The target was a glutathione S-transferase from Rhynchospora.

Target sequence: MLQEAREAFKTLEQALGSKNFFGGDQIGYLDLAIGWYAFWIPIYEEIESVSIVDNKNAPLLKAWFAKILDVDMIKTSLPPRDKVYEFSKHLQAHWRNASPLK

Starting minibinder sequence: DLEEFFKELAEIFEESWKKLLKRINARKSKAFKAAYKLIKYFTEFMKYIMLFFPDSFSSEEADIFNYFFKYFEKILEQQ

Structure prediction before any mutation:
């Protein structure tokens, strides 16, 4: 899952290119569909001490993470970061054994 | 009762994310194919957790799943 996620994000990096959003100057359907990852991936990386989206492999997508989180539709749909962080830590504590999705 | 809540939420969540995946899969570009994989892996993990570990979470943690559900509903309304 982790290596496949890195490959998927590299593909998204290439598709984003120099655009502000996947929809161009405004958010499109793809931005909405994966916008949640801009919020959750950095939290997961911090908790698991891994790198999935970084400045070497996906610098434009990393910048997109910051842009998409400032979009009002995305921002107002997200739970508080501290609660998701604690939730993600709780998942790690309960799911340290072999999960096919980890 | 959190167990019953998660069981009901998992059923509703599964319907919503299946619709999202169908729409993503219909788009046929490399970008949407990559998004399909990411969405599928995440939502299958979330569903697995809700169905098999419902006793592991407080009611406050259960609210996070509801944010995901509302987010997916909002995405589906954009079409």
């Amino acid at each position: 899952m982790l290596q496949e996620a890195r490959e998927a994000f590299k593909t998204l990096e290439q598709a984003l290119g120099s655009k502000n959003f996947f929809g161009g100057d405004q958010i499109g359907y793809l931005d909405l569909a994966i916008g949640w990852y801009a919020f959750w991936i950095p939290i997961y990386e911090e908790i698991e001490s891994v790198s999935i989206v970084d400045n070497k492999n996906a610098p434009l997508l990393k910048a997109w993470f910051a842009k998409i989180l400032d979009v009002d539709m995305i921002k107002t749909s997200l739970p508080p970061r501290d609660k998701v962080y604690e939730f993600s830590k709780h998942l790690q504590a309960h799911w340290r054994n072999a999960s096919p999705l980890k | 009762d959190l167990e019953e809540f998660f069981k009901e939420l998992a059923e509703i969540f599964e319907e919503s994310w299946k619709k999202l995946l169908k729409r993503i899969n219909a788009r046929k570009s490399k970008a949407f194919k990559a998004a399909y994989k990411l969405i599928k892996y995440f939502t299958e993990f979330m569903k697995y957790i809700m169905l098999f570990f419902p006793d592991s979470f407080s009611s406050e943690e259960a609210d996070i799943f509801n944010y995901f559900f509302k987010y997916f509903e909002k995405i589906l309304e954009q079409q």

All structures and outcomes described here were computed, and none was measured.

The first candidate changed the binder's tyrosine 67 to tryptophan, and predicted affinity stayed about level. The tyrosine had rested against the target's Leu78 and Pro79. The larger ring kept both and reached Ser77, hydrogen bonding to its backbone, while binder Ser56 gained a hydrogen bond to target His94. These additions brought no clear benefit, so the starting design remained the baseline.

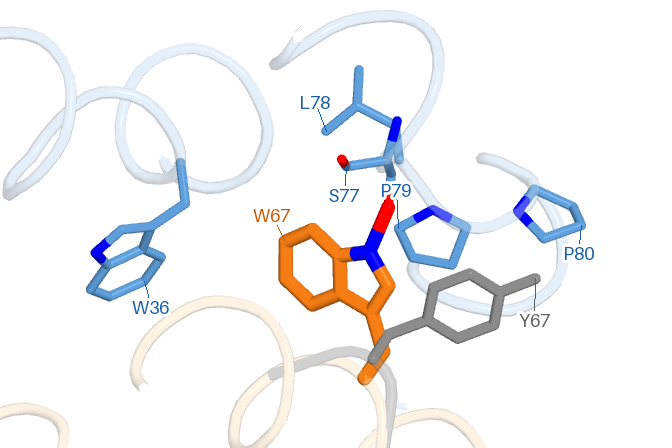
Tyrosine 67 to tryptophan near target Ser77, Leu78 and Pro79, with the old side chain gray, the new one orange and target residues blue. In every panel, a dashed line is a polar contact in that particular model; only those that persist from model to model count as bonds in the text.

Mutating alanine 35 to leucine, phenylalanine 45 to lysine, tyrosine 71 to arginine and isoleucine 75 to lysine was expected to reduce affinity sharply. No reliable binding arrangement emerged. Ala35 had only grazed the target, but Phe45 had met its Trp95, Tyr71 its Trp36 and Ile74, and Ile75 its Tyr29 and Leu32. Placing three positive charges against such greasy surfaces was plausibly costly, and the candidate was dropped.

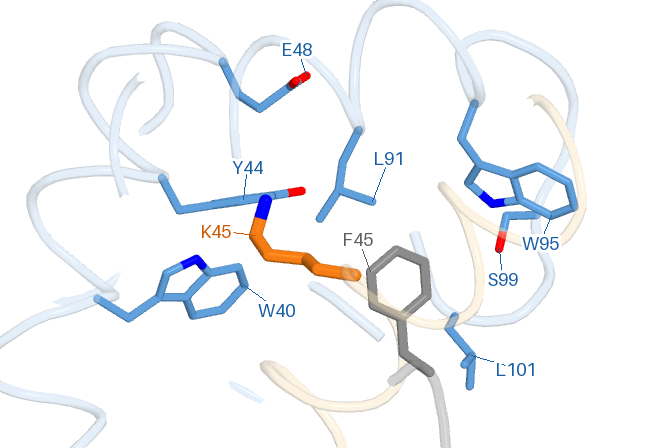
Phenylalanine 45 to lysine, laid onto the earlier design's pose, near target Trp40, Leu91 and Trp95.

With tryptophan 17 changed to valine, predicted affinity rose, and this candidate became the baseline. Neither side chain, in the binder's first helix, made lasting contact with the target. Elsewhere, binder Ile75 reached target Ala33 and the Ser56 bond to target His94 appeared again. The effect was presumably indirect, perhaps through how the binder's helices settled together.

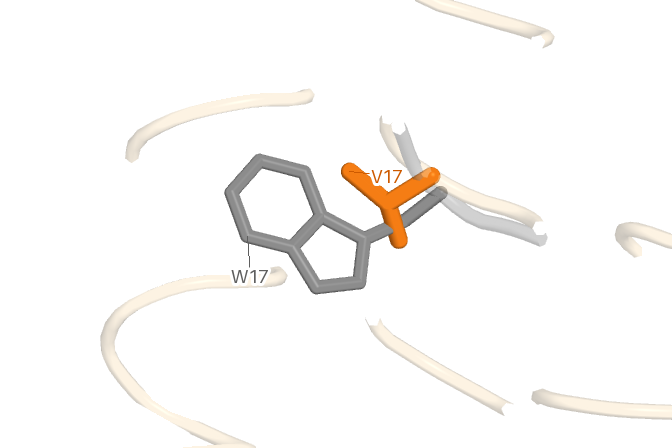
Tryptophan 17 to valine, with no target residue close enough to be drawn.

Changing leucine 21 to isoleucine was predicted to weaken binding and was not kept. Neither residue engaged the target, so contacts did not explain the loss. Isoleucine branches close to the backbone and may have suited the first helix less well.

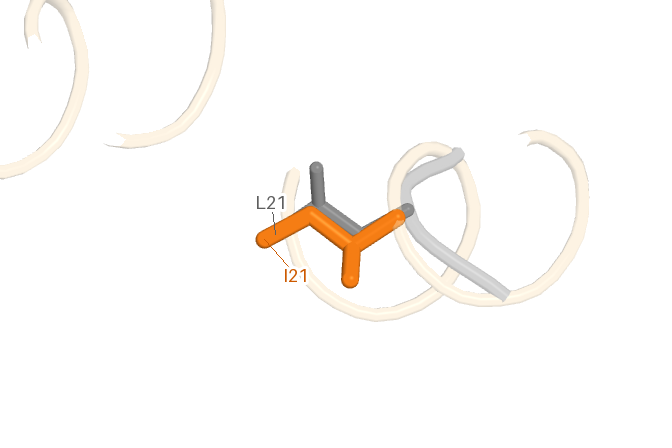
Leucine 21 to isoleucine, with no target residue near enough to appear.

The mutation of phenylalanine 68 to tyrosine left predicted affinity essentially unchanged. The ring, on the third helix, stayed against target Trp36, and its new hydroxyl bonded to target Tyr37. However, binder Leu38 lost its backbone hydrogen bond to that same tyrosine, and other contacts came and went. Gains and losses may have cancelled, and the baseline stood.

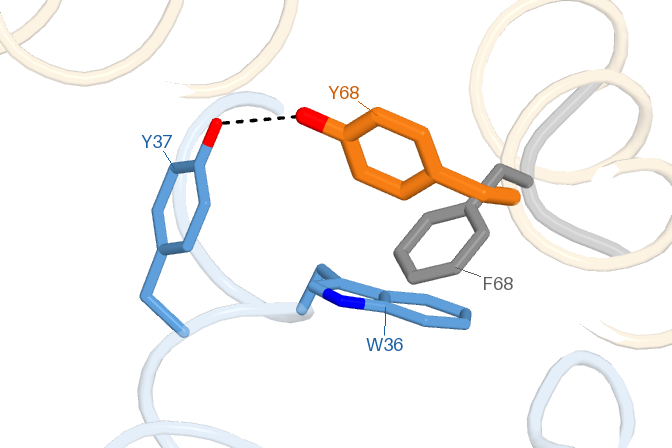
Phenylalanine 68 to tyrosine beside target Trp36 and Tyr37.

A candidate combining phenylalanine 68 to glutamine with phenylalanine 69 to serine was predicted to bind more tightly, and both mutations were carried forward. Glutamine still lay against target Trp36, suggesting that an aromatic ring was unnecessary there, while position 69 had no persistent target contact in either form. Binder Ile64 gained target Trp40, and Tyr71 gained Leu32 and Met73, although Arg23 and Ile24 left Tyr29. Removing two bulky rings may have let the third helix reseat, but neither mutation could be credited alone.

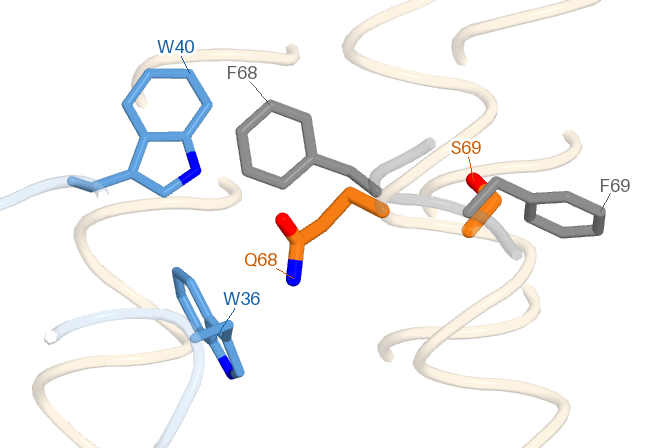
Phenylalanine 68 to glutamine and phenylalanine 69 to serine, with target Trp36 and Trp40.

Arginine 27 to glutamine, tyrosine 41 to phenylalanine, phenylalanine 45 to tryptophan and isoleucine 75 to tyrosine together lowered predicted affinity steeply and were discarded. Gln27 lost the arginine's contact with target Tyr29, and Phe41, lacking a hydroxyl, lost the hydrogen bond to target Glu4. Trp45 exchanged target Leu91 for Trp40 and Trp95, while Tyr75 kept the isoleucine's partners. The whole binder shifted, possibly to accommodate the larger rings.

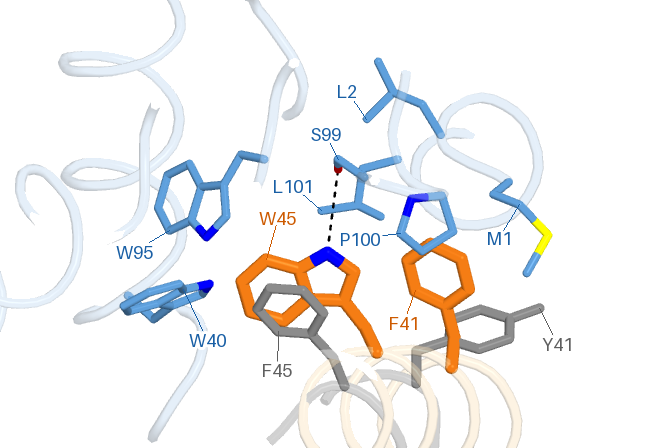
Phenylalanine 45 to tryptophan and tyrosine 41 to phenylalanine, with target Met1, Trp40 and Trp95.

The next candidate carried phenylalanine 32 to methionine, leucine 38 to phenylalanine, tyrosine 41 to histidine and methionine 46 to tryptophan. It was predicted to bind far more weakly, could not be placed with confidence, and was set aside. In the baseline, these second-helix residues had met target Leu30, a patch including Ala5, Ala8 and Phe9, the Met1 and Glu4 pair, and Trp40, respectively. Crowding at positions 38 and 46 was one possible cause.

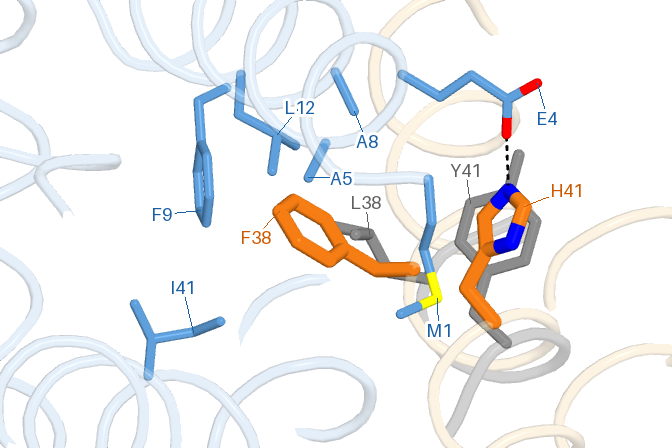
Leucine 38 to phenylalanine and tyrosine 41 to histidine, with target Glu4, Ala5, Ala8 and Phe9.

On changing isoleucine 24 to alanine, predicted affinity fell drastically, and the mutation was rejected. The isoleucine had only brushed target Tyr29 and Ala33, yet without it the complex had no dependable arrangement. Such slight contacts hardly explained the result; the side chain may instead have braced the first helix against the rest of the binder.

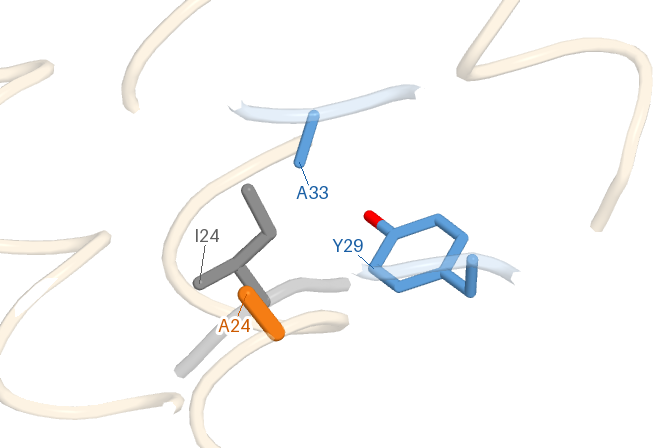
Isoleucine 24 to alanine near target Tyr29 and Ala33.

Mutating tyrosine 41 to valine, tyrosine 67 to glutamate, glutamine 68 to histidine and glutamine 79 to asparagine was expected to reduce affinity, leaving the baseline in place. Val41 retained target Met1 but lost Glu4. Glu67 touched only Pro79 of the target's Leu78 to Pro80 loop, which the tyrosine had covered. His68 stayed on target Trp36, and position 79 remained out of contact. The reduced coverage at positions 41 and 67 seemed the likeliest explanation.

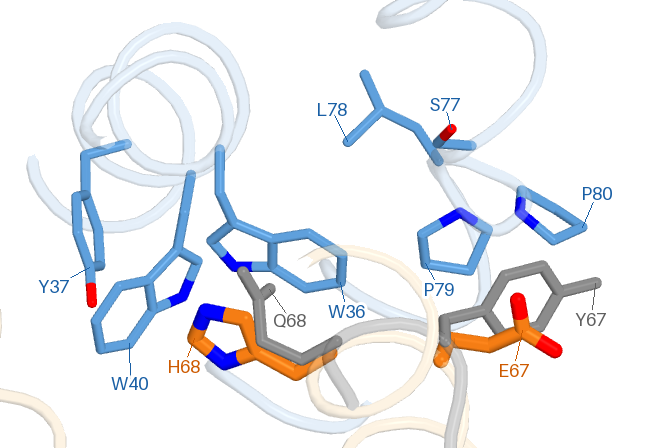
Tyrosine 67 to glutamate and glutamine 68 to histidine, with target Trp36, Leu78, Pro79 and Pro80.

A candidate with arginine 27 to tyrosine, alanine 31 to valine, phenylalanine 42 to leucine and glutamate 60 to histidine was predicted to bind much more weakly and was not pursued. Tyr27 scarcely reached target Tyr29, Leu42 kept target Trp36 but lost Tyr37 and Trp40, and His60 gave up a salt bridge to target Lys83. Val31 made fuller contact than alanine, meeting target Ala15, Phe22 and Leu30, but nearby binder Ala34 lost target Leu12, perhaps because the added bulk pushed the helix outward.

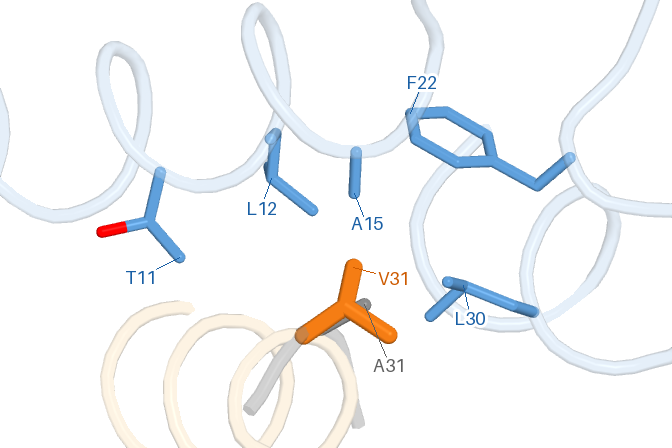
Alanine 31 to valine among target Leu12, Ala15, Phe22 and Leu30.

Alanine 31 to leucine, tyrosine 48 to glutamine, tyrosine 71 to phenylalanine and glutamine 78 to glutamate produced a large fall in predicted affinity, so the baseline was retained. No trustworthy complex was obtained. Phenylalanine could not supply Tyr71's hydrogen bond to the backbone of target Leu32. The other mutations enlarged a small residue near target Leu12, removed a ring from target Trp95 and put a charge beside target Met73; any might have contributed.

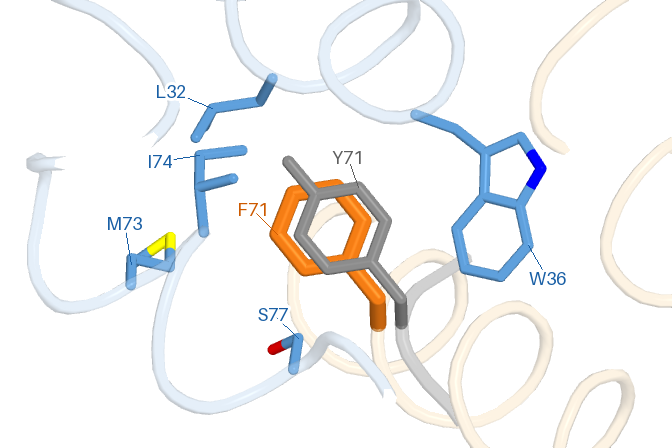
Tyrosine 71 to phenylalanine, with target Leu32, Trp36, Met73, Ile74 and Ser77.

Predicted affinity fell when leucine 20 to valine was paired with phenylalanine 45 to leucine, and neither was adopted. Leu20 had rested on target Tyr29 and Phe45 on target Leu91, whereas Val20 only skimmed Tyr29 and Ala33, and Leu45 only skimmed Trp95. Binder Tyr41 also lost its bond to target Glu4. Both replacements appeared too short to fill their sites.

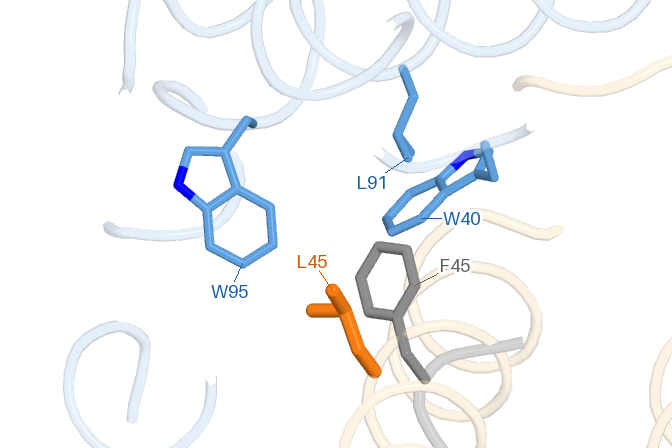
Phenylalanine 45 to leucine near target Trp40, Leu91 and Trp95.

Leucine 21 to isoleucine, tried on the current baseline, was again expected to reduce affinity and was again left out. The position still made no lasting target contact. Binder Ile39 lost target Ala33 and Tyr71 lost Met73, while Phe53 and Ser56 gained contacts, consistent with an indirect effect through the binder's fold.

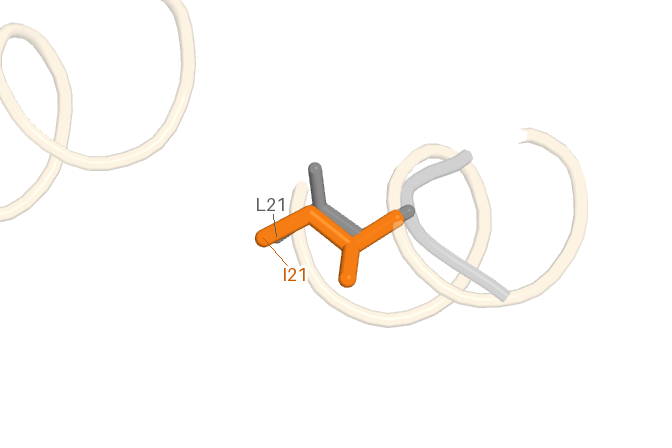
Leucine 21 to isoleucine, with no target residue within drawing range.

Changing glutamate 61 to methionine lowered predicted affinity, and the glutamate was kept. Both side chains lay against target Phe87, but only glutamate hydrogen bonded to target His90. Binder Ser56 also lost its backbone bond to that histidine, suggesting that this site needed a polar partner more than additional hydrophobic surface.

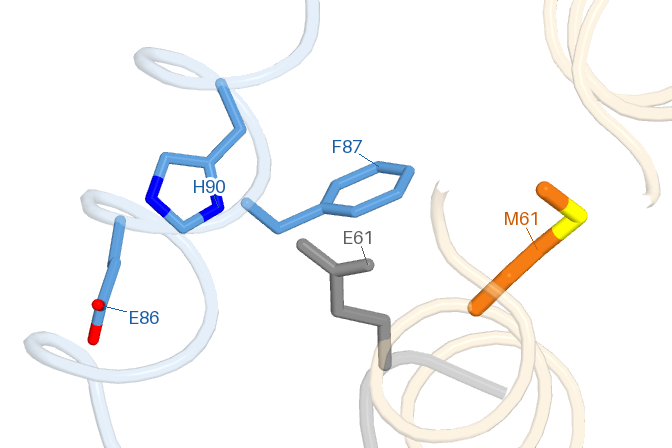
Glutamate 61 to methionine beside target Glu86, Phe87 and His90.

Combining phenylalanine 42 to glutamate, methionine 46 to isoleucine, isoleucine 49 to threonine and phenylalanine 52 to serine was expected to enhance affinity, and this candidate became the baseline. Glu42 left target Trp36 but stayed against Tyr37 and Trp40, adding a hydrogen bond to Tyr37 as binder Leu38 lost its own. Ile46 met target Phe87 where methionine had met Trp40. Thr49 kept target Leu91 and gained a hydrogen bond to Trp95, while position 52 remained uninvolved. Satisfying the polar groups of the target's aromatic side chains may have helped, though no mutation was isolated.

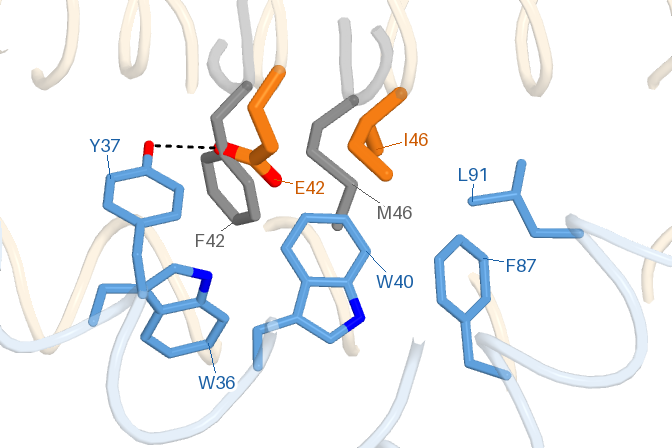
Phenylalanine 42 to glutamate and methionine 46 to isoleucine, with target Trp36, Tyr37, Trp40 and Phe87.

This last baseline was the best design overall, with a confidently modelled interface and a predicted affinity far above that of the start. It carried Val17, Glu42, Ile46, Thr49, Ser52, Gln68 and Ser69.

Final sequence: DLEEFFKELAEIFEESVKKLLKRINARKSKAFKAAYKLIKYETEFIKYTMLSFPDSFSSEEADIFNYQSKYFEKILEQQ

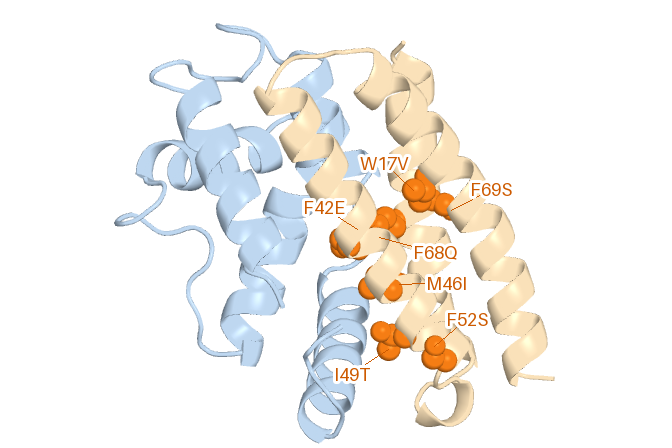
The final complex, with the target pale blue, the binder pale orange and side chains that differ from the start as orange spheres.

The predictions favored a largely hydrophobic interface with well-placed hydrogen bonds, although much of the evidence came from grouped mutations. On the binder's second helix, this meant small residues at 31 and 34, leucine at 38 against target Ala5, Ala8 and Phe9, and aromatic Phe45 and Tyr48 by target Trp95. Phe57 and Ile64 covered target Phe87, a ring at 67 covered the Pro79 loop, and Leu20, Arg27 and Ile75 surrounded target Tyr29. The favored polar pairs, binder first, were Glu42 with Tyr37, Thr49 with Trp95, Glu61 with His90, and Tyr71 with the backbone of Leu32 and Trp36; Tyr41 also belonged beside Glu4. Away from the interface, the better designs replaced large aromatics at 17, 52 and 69 with smaller residues. The predictions argued against trimming Ile24, replacing Leu21 with isoleucine, adding bulk at 31 or 38, stripping the hydrogen-bonding groups from 41, 61 or 71, and placing positive charges on the target's hydrophobic patches.